# Pairing a minibinder with the terminal strands of a galectin

An exposed β-strand poses a double chemical problem. Its backbone amides and carbonyls need hydrogen-bond partners in the right register, while its nonpolar side chains need cover from water. The site considered here, on a galectin from the fish family Mormyridae, presents such strands at both ends of the chain.

Target sequence, possibly one domain of the protein: MNLTMTGMPLKATKQLKITAIPNLDARRFMISVGHQENATALIFDVRFNHQGDLRVIILNSLRNGSYSTEKREKHFLFQEAKEFEITITFNREEFHVKIPDDYPVSFPNCFGDDQYSFIQVFGDINIKSFNIE

Starting minibinder, 82 residues: MERILFHFPEEGINIAVEIEVEDDPEDPEKEVVDVKIFPIDEDGEIIDPEEPLAEETFILDKKNPGPIKVTPDSLKIAIKLN

A model of the two together, with the target as the first chain:
């Protein structure tokens, strides 16, 4: 599934919560937060088995078609066919992502903005809910 | 059937988007996608399943499905079924 949401600003004063279930045969899913597809401040790439990567999370940003330096997070408690909740918050300096089980992951907010209105979820996942409050 | 909940209380958005996909009975290379939008209560349950806020039907090519677009208020949601 690929779900793109625009026109709903995610402000630095709010939390984005996503609940979803990875497919039974899931290989990869990705969450993106930014201004548009080619201006993405947070790429959160969850790889069960994709392009030689096994059970690792890759964080990056994309500006004008160029990726930044990726961060690899090996703490991986996502499970195929098991519902999860992630929480994304940020300020002008950093993104903070809580993954199962409430484990914190951070990544620089290289764009330095306090508001983003492009949110995308893509891959081997069944999306259940979006909450911004 | 897929059901996705959207809860954005500051913006006054509290909805379920239901997506049903069936093969097109007249063309095996097409699928019929029905999208309904419902108000939900505080427990995330559809208030009245007989009264959607909006309903739209799409006929998509299975080999090259375009996105379905849902625009409740100013929110723009594009969904591509794999």
């Amino acid at each position: 599934m690929n779900l793109t949401m625009t026109g709903m600003p995610l402000k630095a004063t709010k939390q984005l919560k996503i609940t979803a279930i990875p497919n039974l045969d899931a290989r990869r899913f990705m969450i993106s937060v930014g201004h548009q597809e080619n201006a993405t401040a947070l790429i959160f790439d969850v790889r069960f088995n994709h392009q030689g990567d096994l059970r690792v999370i890759i964080l990056n940003s994309l500006r004008n078609g160029s990726y930044s330096t990726e961060k690899r997070e090996k703490h991986f408690l996502f499970q195929e066919a098991k519902e999860f909740e992630i929480t994304i918050t940020f300020n002008r300096e950093e993104f903070h992502v809580k993954i199962p089980d409430d484990y914190p992951v951070s990544f620089p907010n290289c764009f330095g903005d306090d508001q983003y209105s492009f949110i995308q979820v893509f891959g081997d996942i069944n999306i259940k809910s979006f909450n911004i409050e | 059937m897929e059901r996705i909940l959207f809860h954005f209380p500051e913006e006054g958005i509290n909805i379920a988007v239901e997506i049903e996909v069936e093969d097109d009975p007249e063309d095996p290379e097409k699928e019929v996608v029905d999208v309904k939008i419902f108000p939900i209560d505080e427990d995330g349950e559809i208030i009245d399943p007989e009264e959607p806020l909006a309903e739209e039907t799409f006929i998509l090519d299975k080999k090259n499905p375009g996105p379905i677009k849902v625009t409740p208020d100013s929110l723009k949601i594009a969904i591509k079924l794999n």

All structures and binding outcomes here come from computation, not from experiment.

In the starting model, binder strand 1 pairs through Leu5 and His7 with the backbone of target Lys128, Phe130 and Ile132. Binder strand 6 pairs through Lys76, Ala78 and Lys80 with target Thr6, Thr4 and Asn2. Each mutant is made from, and compared with, the best design so far, called the working design.

## R3Q+F6W+F8Y

This mutant is predicted to weaken binding greatly. All three substitutions lie in binder strand 1. Originally, Arg3 only grazes target Ile127 and Lys128, Phe6 rests against target Met5 and Phe130, and Phe8 lies among target Met5, Met8, Phe130, Asn131 and Ile132. The mutant cannot be placed reliably on the target, so its contacts are unknown. A larger ring or an added hydroxyl may fit poorly in these mostly nonpolar surroundings, but no single substitution can be blamed.

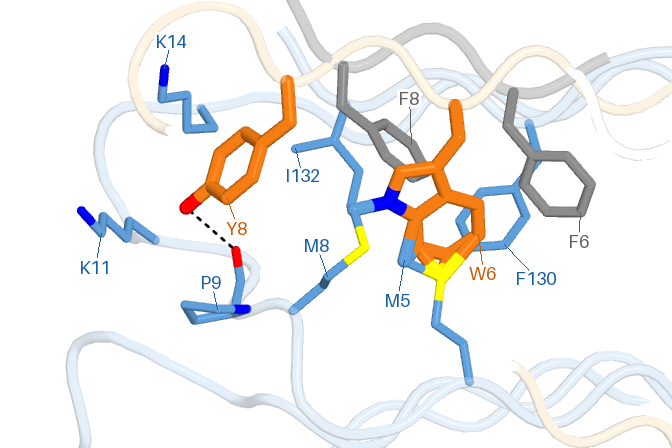
F8Y and F6W near target Met5, Met8, Phe130 and Ile132, with old side chains in gray, new ones in orange and target residues in blue. Dashes in these pictures mark polar contacts in a single prediction; the text counts only contacts that most of the models share.

## F6M+F8L+K76R

Predicted binding is sharply reduced. Binder Met6 still meets target Met5 and Phe130, but Leu8 keeps only Met8 and Ile132 of its former partners. On strand 6, Arg76 lacks the backbone hydrogen bond to target Thr6. Binder Lys80 gains contact with target Asn2, while Ile4 loses target Phe130, and Ile77 and Ile79 lose target Leu3. Both strands appear to loosen, suggesting that hydrophobicity alone may not replace aromatic shape.

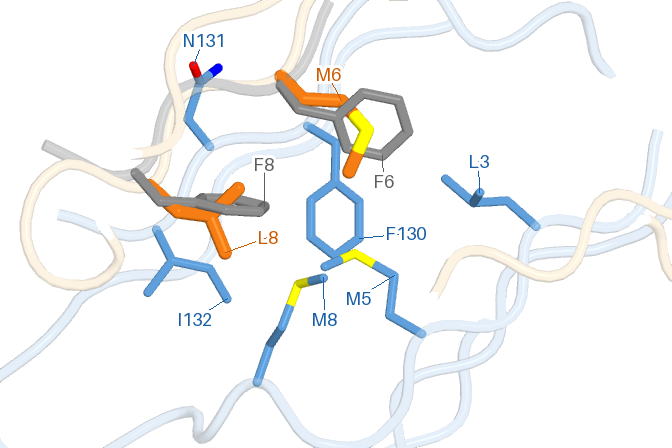
F8L and F6M beside target Met5, Met8, Phe130 and Ile132.

## A78E

Predicted binding is essentially unchanged. Like alanine, Glu78 in binder strand 6 hydrogen-bonds to target Thr4 through the backbone, an interaction that needs no particular side chain. A salt bridge appears between binder Glu11 and target Lys14 without evident benefit. The working design keeps Ala78.

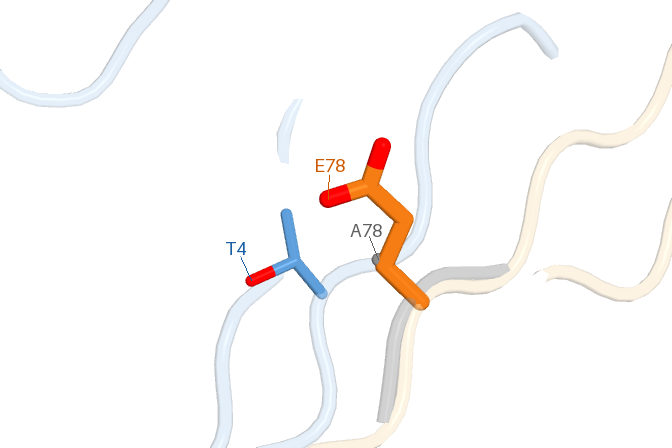
A78E beside target Thr4.

## I4S

The substitution is predicted to weaken binding. Ile4 in binder strand 1 covers target Ile127 and Phe130, whereas serine offers a hydrogen bond to the Ile127 backbone. Binder Phe6 gains target Leu3 and the Glu11 salt bridge forms, but binder Glu2, Phe8 and Lys76 lose their links to target Met1, Asn131 and Thr6, respectively. A small polar group probably cannot repay the loss of buried hydrocarbon.

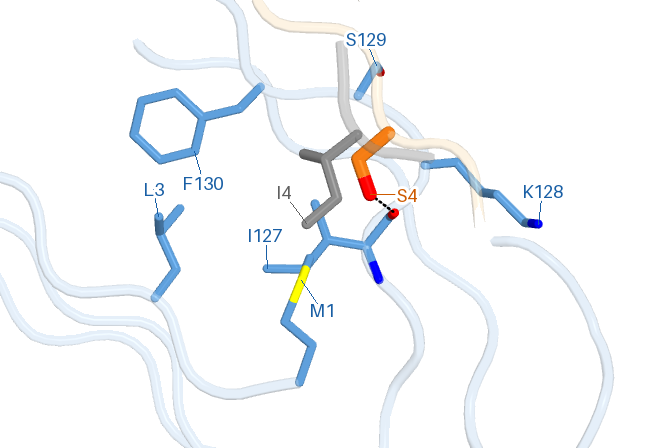
I4S near target Ile127 and Phe130.

## K80Y

The predicted effect is neutral. Tyr80 preserves the backbone hydrogen bond from binder strand 6 to target Asn2 and also leans against that residue, while binder Ile77 reaches target Met5. Extra contact need not bring a gain, and Lys80 stays in the working design.

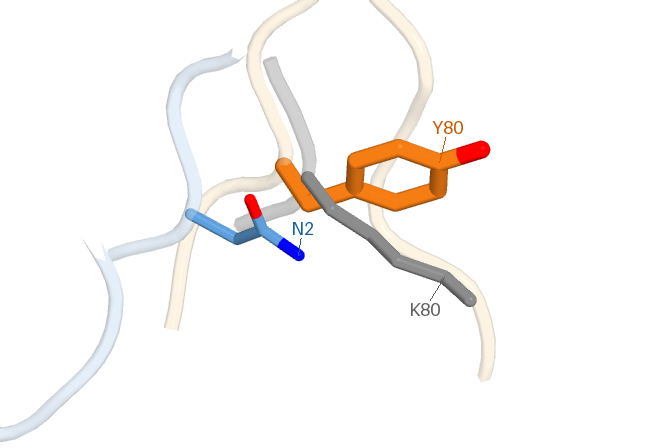
K80Y beside target Asn2.

## F6I

Here the predicted effect is negative. Binder Phe6 sits firmly against target Met5 and Phe130, but isoleucine only brushes them. A new contact between binder Ile13 and target Met8 does not compensate. The shorter, β-branched side chain seems unable to reproduce the reach and broad face of the ring.

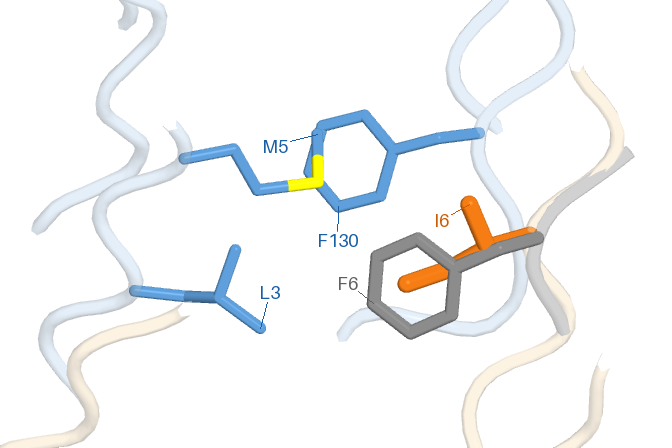
F6I with target Leu3, Met5 and Phe130.

## I79Y

A large loss of binding is predicted. Ile79 in binder strand 6 rests on target Leu3, while tyrosine finds no persistent partner. Binder Glu2, Ile4 and Glu11 lose contact with target Met1, Phe130 and Met8, respectively. Meanwhile, binder Ile13 reaches Met8, and Pro67 and Ile68 engage target Asn2, the latter through a backbone hydrogen bond. This rearrangement suggests that the bulky phenol does not fit where isoleucine does.

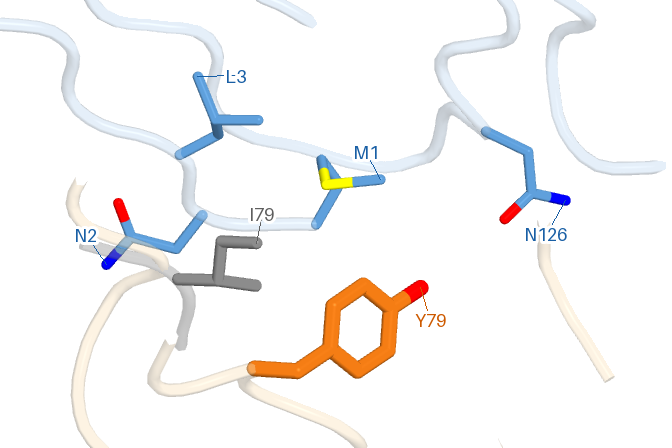
I79Y near target Met1, Asn2 and Leu3.

## L5D+F6G+K76A

Together these substitutions are predicted to weaken binding severely. Binder Asp5 and Ala76 retain their backbone pairing, but Asp5 gives up leucine's contact with target Ser129, and Gly6 scarcely reaches target Phe130. Binder Phe8 loses target Asn131, and Ile77 and Ile79 lose target Leu3, although Glu10 and Glu11 make new contacts with target Lys14. Removing the ring is a plausible cause, given F6I, but aspartate and glycine are also both poor strand formers.

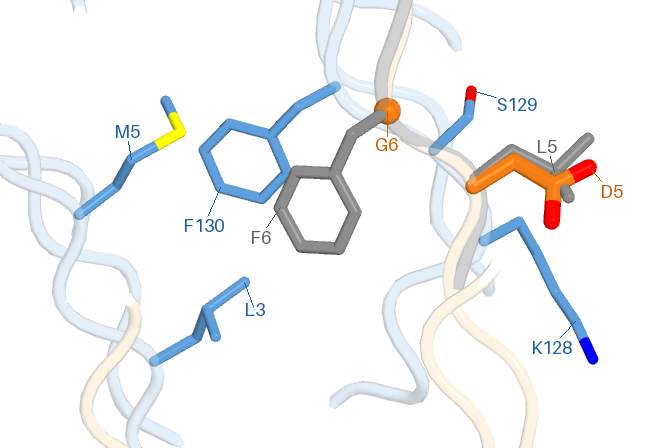
L5D and F6G near target Met5, Lys128, Ser129 and Phe130.

## E2L

Predicted binding falls steeply. Glu2, early in binder strand 1, lies against target Met1. Leucine might seem a natural neighbor for methionine, yet the mutant yields no dependable model of the complex. The original contact does not explain so large an effect.

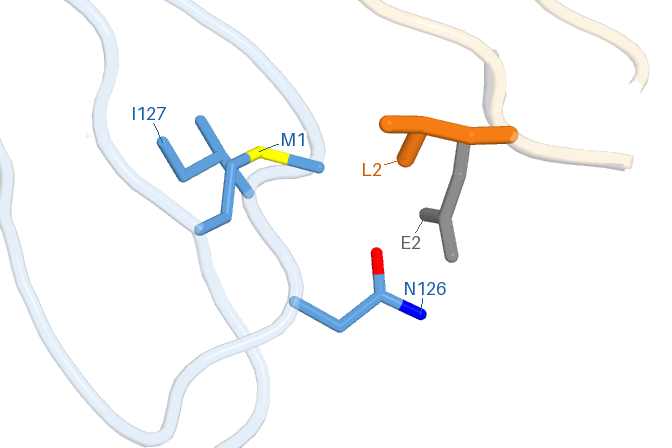
E2L near target Met1, Asn126 and Ile127, with the mutant superimposed on the earlier design's pose.

## E2W+F8Y+K76T

The predicted effect is strongly negative. The original binder residues contact target Met1, the patch around Met8 and Phe130, and the Thr6 backbone, respectively. What replaces these contacts is unknown, because the mutant's placement is uncertain. Loss of Glu2 and the F8Y substitution each recur from earlier unfavorable mutants, but their contributions cannot be separated here.

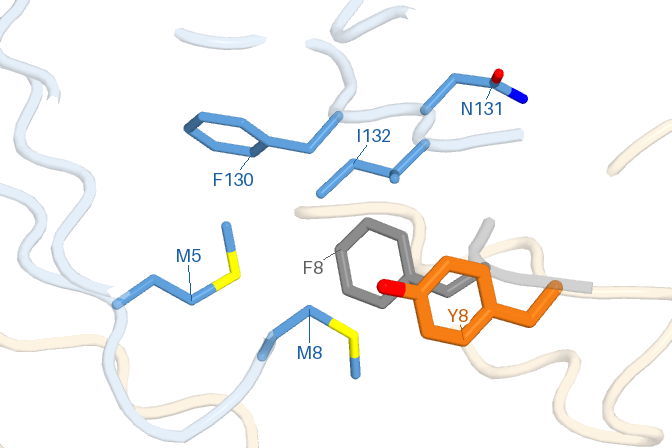
F8Y among target Met5, Met8, Phe130 and Ile132, with the mutant overlaid on the earlier design's pose.

## A78V

This substitution leaves predicted binding about the same. Binder Val78 maintains the backbone hydrogen bond to target Thr4 and adds no contact. With alanine, glutamate and valine all comparable, this position appears to contribute mainly its main chain. Ala78 is retained.

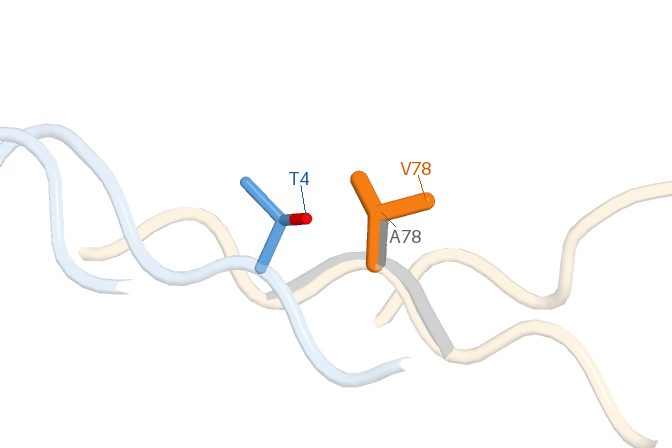
A78V next to target Thr4.

## L5W+F6I+A78E

Predicted binding is much reduced. Binder Trp5 reproduces leucine's contacts, and Glu78 still pairs with target Thr4. Binder Ile6 touches target Met5, but both it and Ile4 lose Phe130, despite a new hydrogen bond from binder His7 to target Asn131. Since F6I alone is unfavorable and A78E alone is neutral, uncovering Phe130 probably explains part of the loss. The role of Trp5 is unresolved.

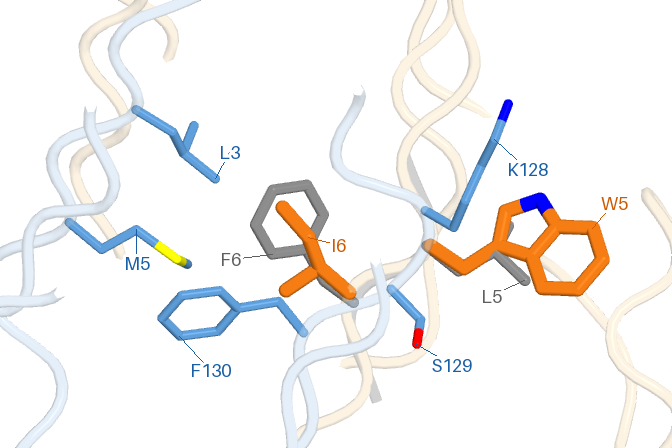
L5W and F6I near target Met5, Ser129 and Phe130.

## K76R

No appreciable change in binding is predicted. Binder Arg76 keeps both the positive charge of lysine and its backbone hydrogen bond to target Thr6. Arginine alone is therefore unlikely to explain the result of F6M+F8L+K76R, which points toward the replaced phenylalanines. Lys76 stays.

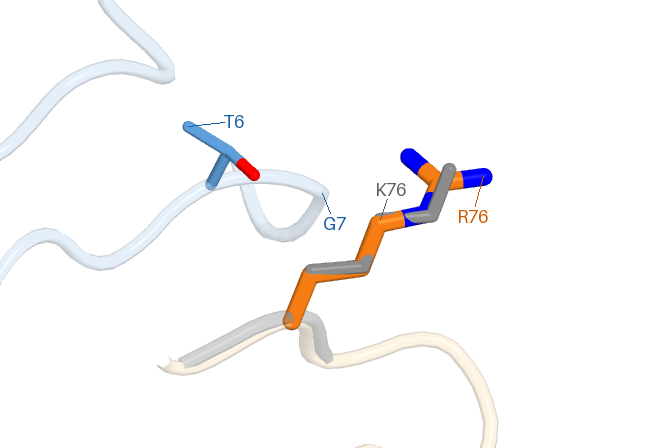
K76R beside target Thr6 and Gly7.

## S74K+L75M+K80Q

This combination is predicted to strengthen binding. In the binder loop before strand 6, Lys74 only skims target Thr6 and Gly7, as serine does, and Met75 takes over leucine's contacts with target Met5 and Met8. Binder Gln80 preserves the backbone bond to target Asn2. Flexible methionine may settle more closely against the target's methionines, but the unchanged contacts neither explain the gain nor assign it to one substitution. All three enter the working design.

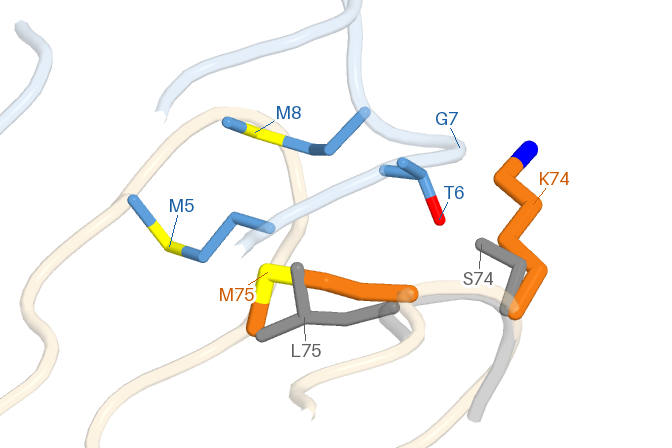
L75M and S74K near target Met5, Thr6, Gly7 and Met8.

## K76R

In the new background, predicted binding again holds steady. Binder Arg76 pairs with the target Thr6 backbone just as lysine does, and an added contact between binder Ile4 and target Leu3 brings no clear advantage. The working design keeps lysine.

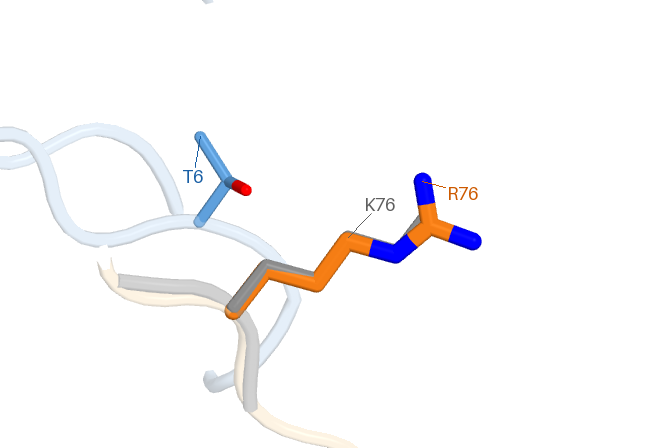
K76R next to target Thr6.

## I77L

Predicted binding is improved. Ile77 in binder strand 6 contacts target Leu3, whereas Leu77 rests against target Met5, and binder Ile13 gains contact with target Met8. Leucine has the same volume as isoleucine but branches one carbon farther from the backbone, which may suit the surface around Met5. The substitution is carried forward.

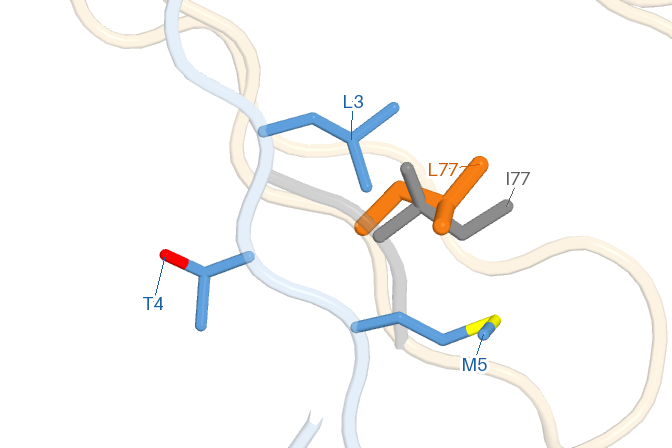
I77L with target Leu3, Thr4 and Met5.

## The resulting design

The best design overall carries S74K+L75M+I77L+K80Q. Its interface is modelled with confidence, and its predicted binding is far better than that of the starting design.

Final sequence: MERILFHFPEEGINIAVEIEVEDDPEDPEKEVVDVKIFPIDEDGEIIDPEEPLAEETFILDKKNPGPIKVTPDKMKLAIQLN

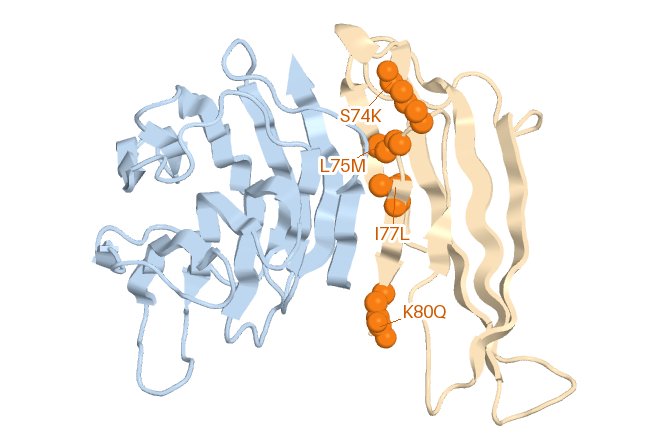
The whole final complex, with the target in pale blue, the binder in pale orange and side chains that differ from the start as orange spheres.

## What this target wants from a binder

The predictions favor backbone pairing with both terminal strands of the target, through binder positions 5 and 7 on one side and 76, 78 and 80 on the other. The last three tolerate some side-chain change: lysine or arginine at 76, alanine, glutamate or valine at 78, and lysine, tyrosine or glutamine at 80.

The nonpolar positions appear more selective. The models favor binder Ile4 over target Ile127 and Phe130, Phe6 against target Met5 and Phe130, Leu77 against Met5, and Ile79 against target Met1 and Leu3. Binder Phe8 spans the patch from target Met5 and Met8 to Ile132, although it is never varied alone. Binder Met75 and Lys74 lie against target Met8 and are supported only as a group with Gln80. Binder Glu10 retains salt bridges to target Lys11 and Lys14, but their value is untested.

The predictions argue against a small polar residue at binder position 4, loss of the ring at 6, a bulky aromatic at 79 and, for unexplained reasons, replacement of Glu2. Overall, they favor paired backbones supported by nonpolar side chains of closely matched shape.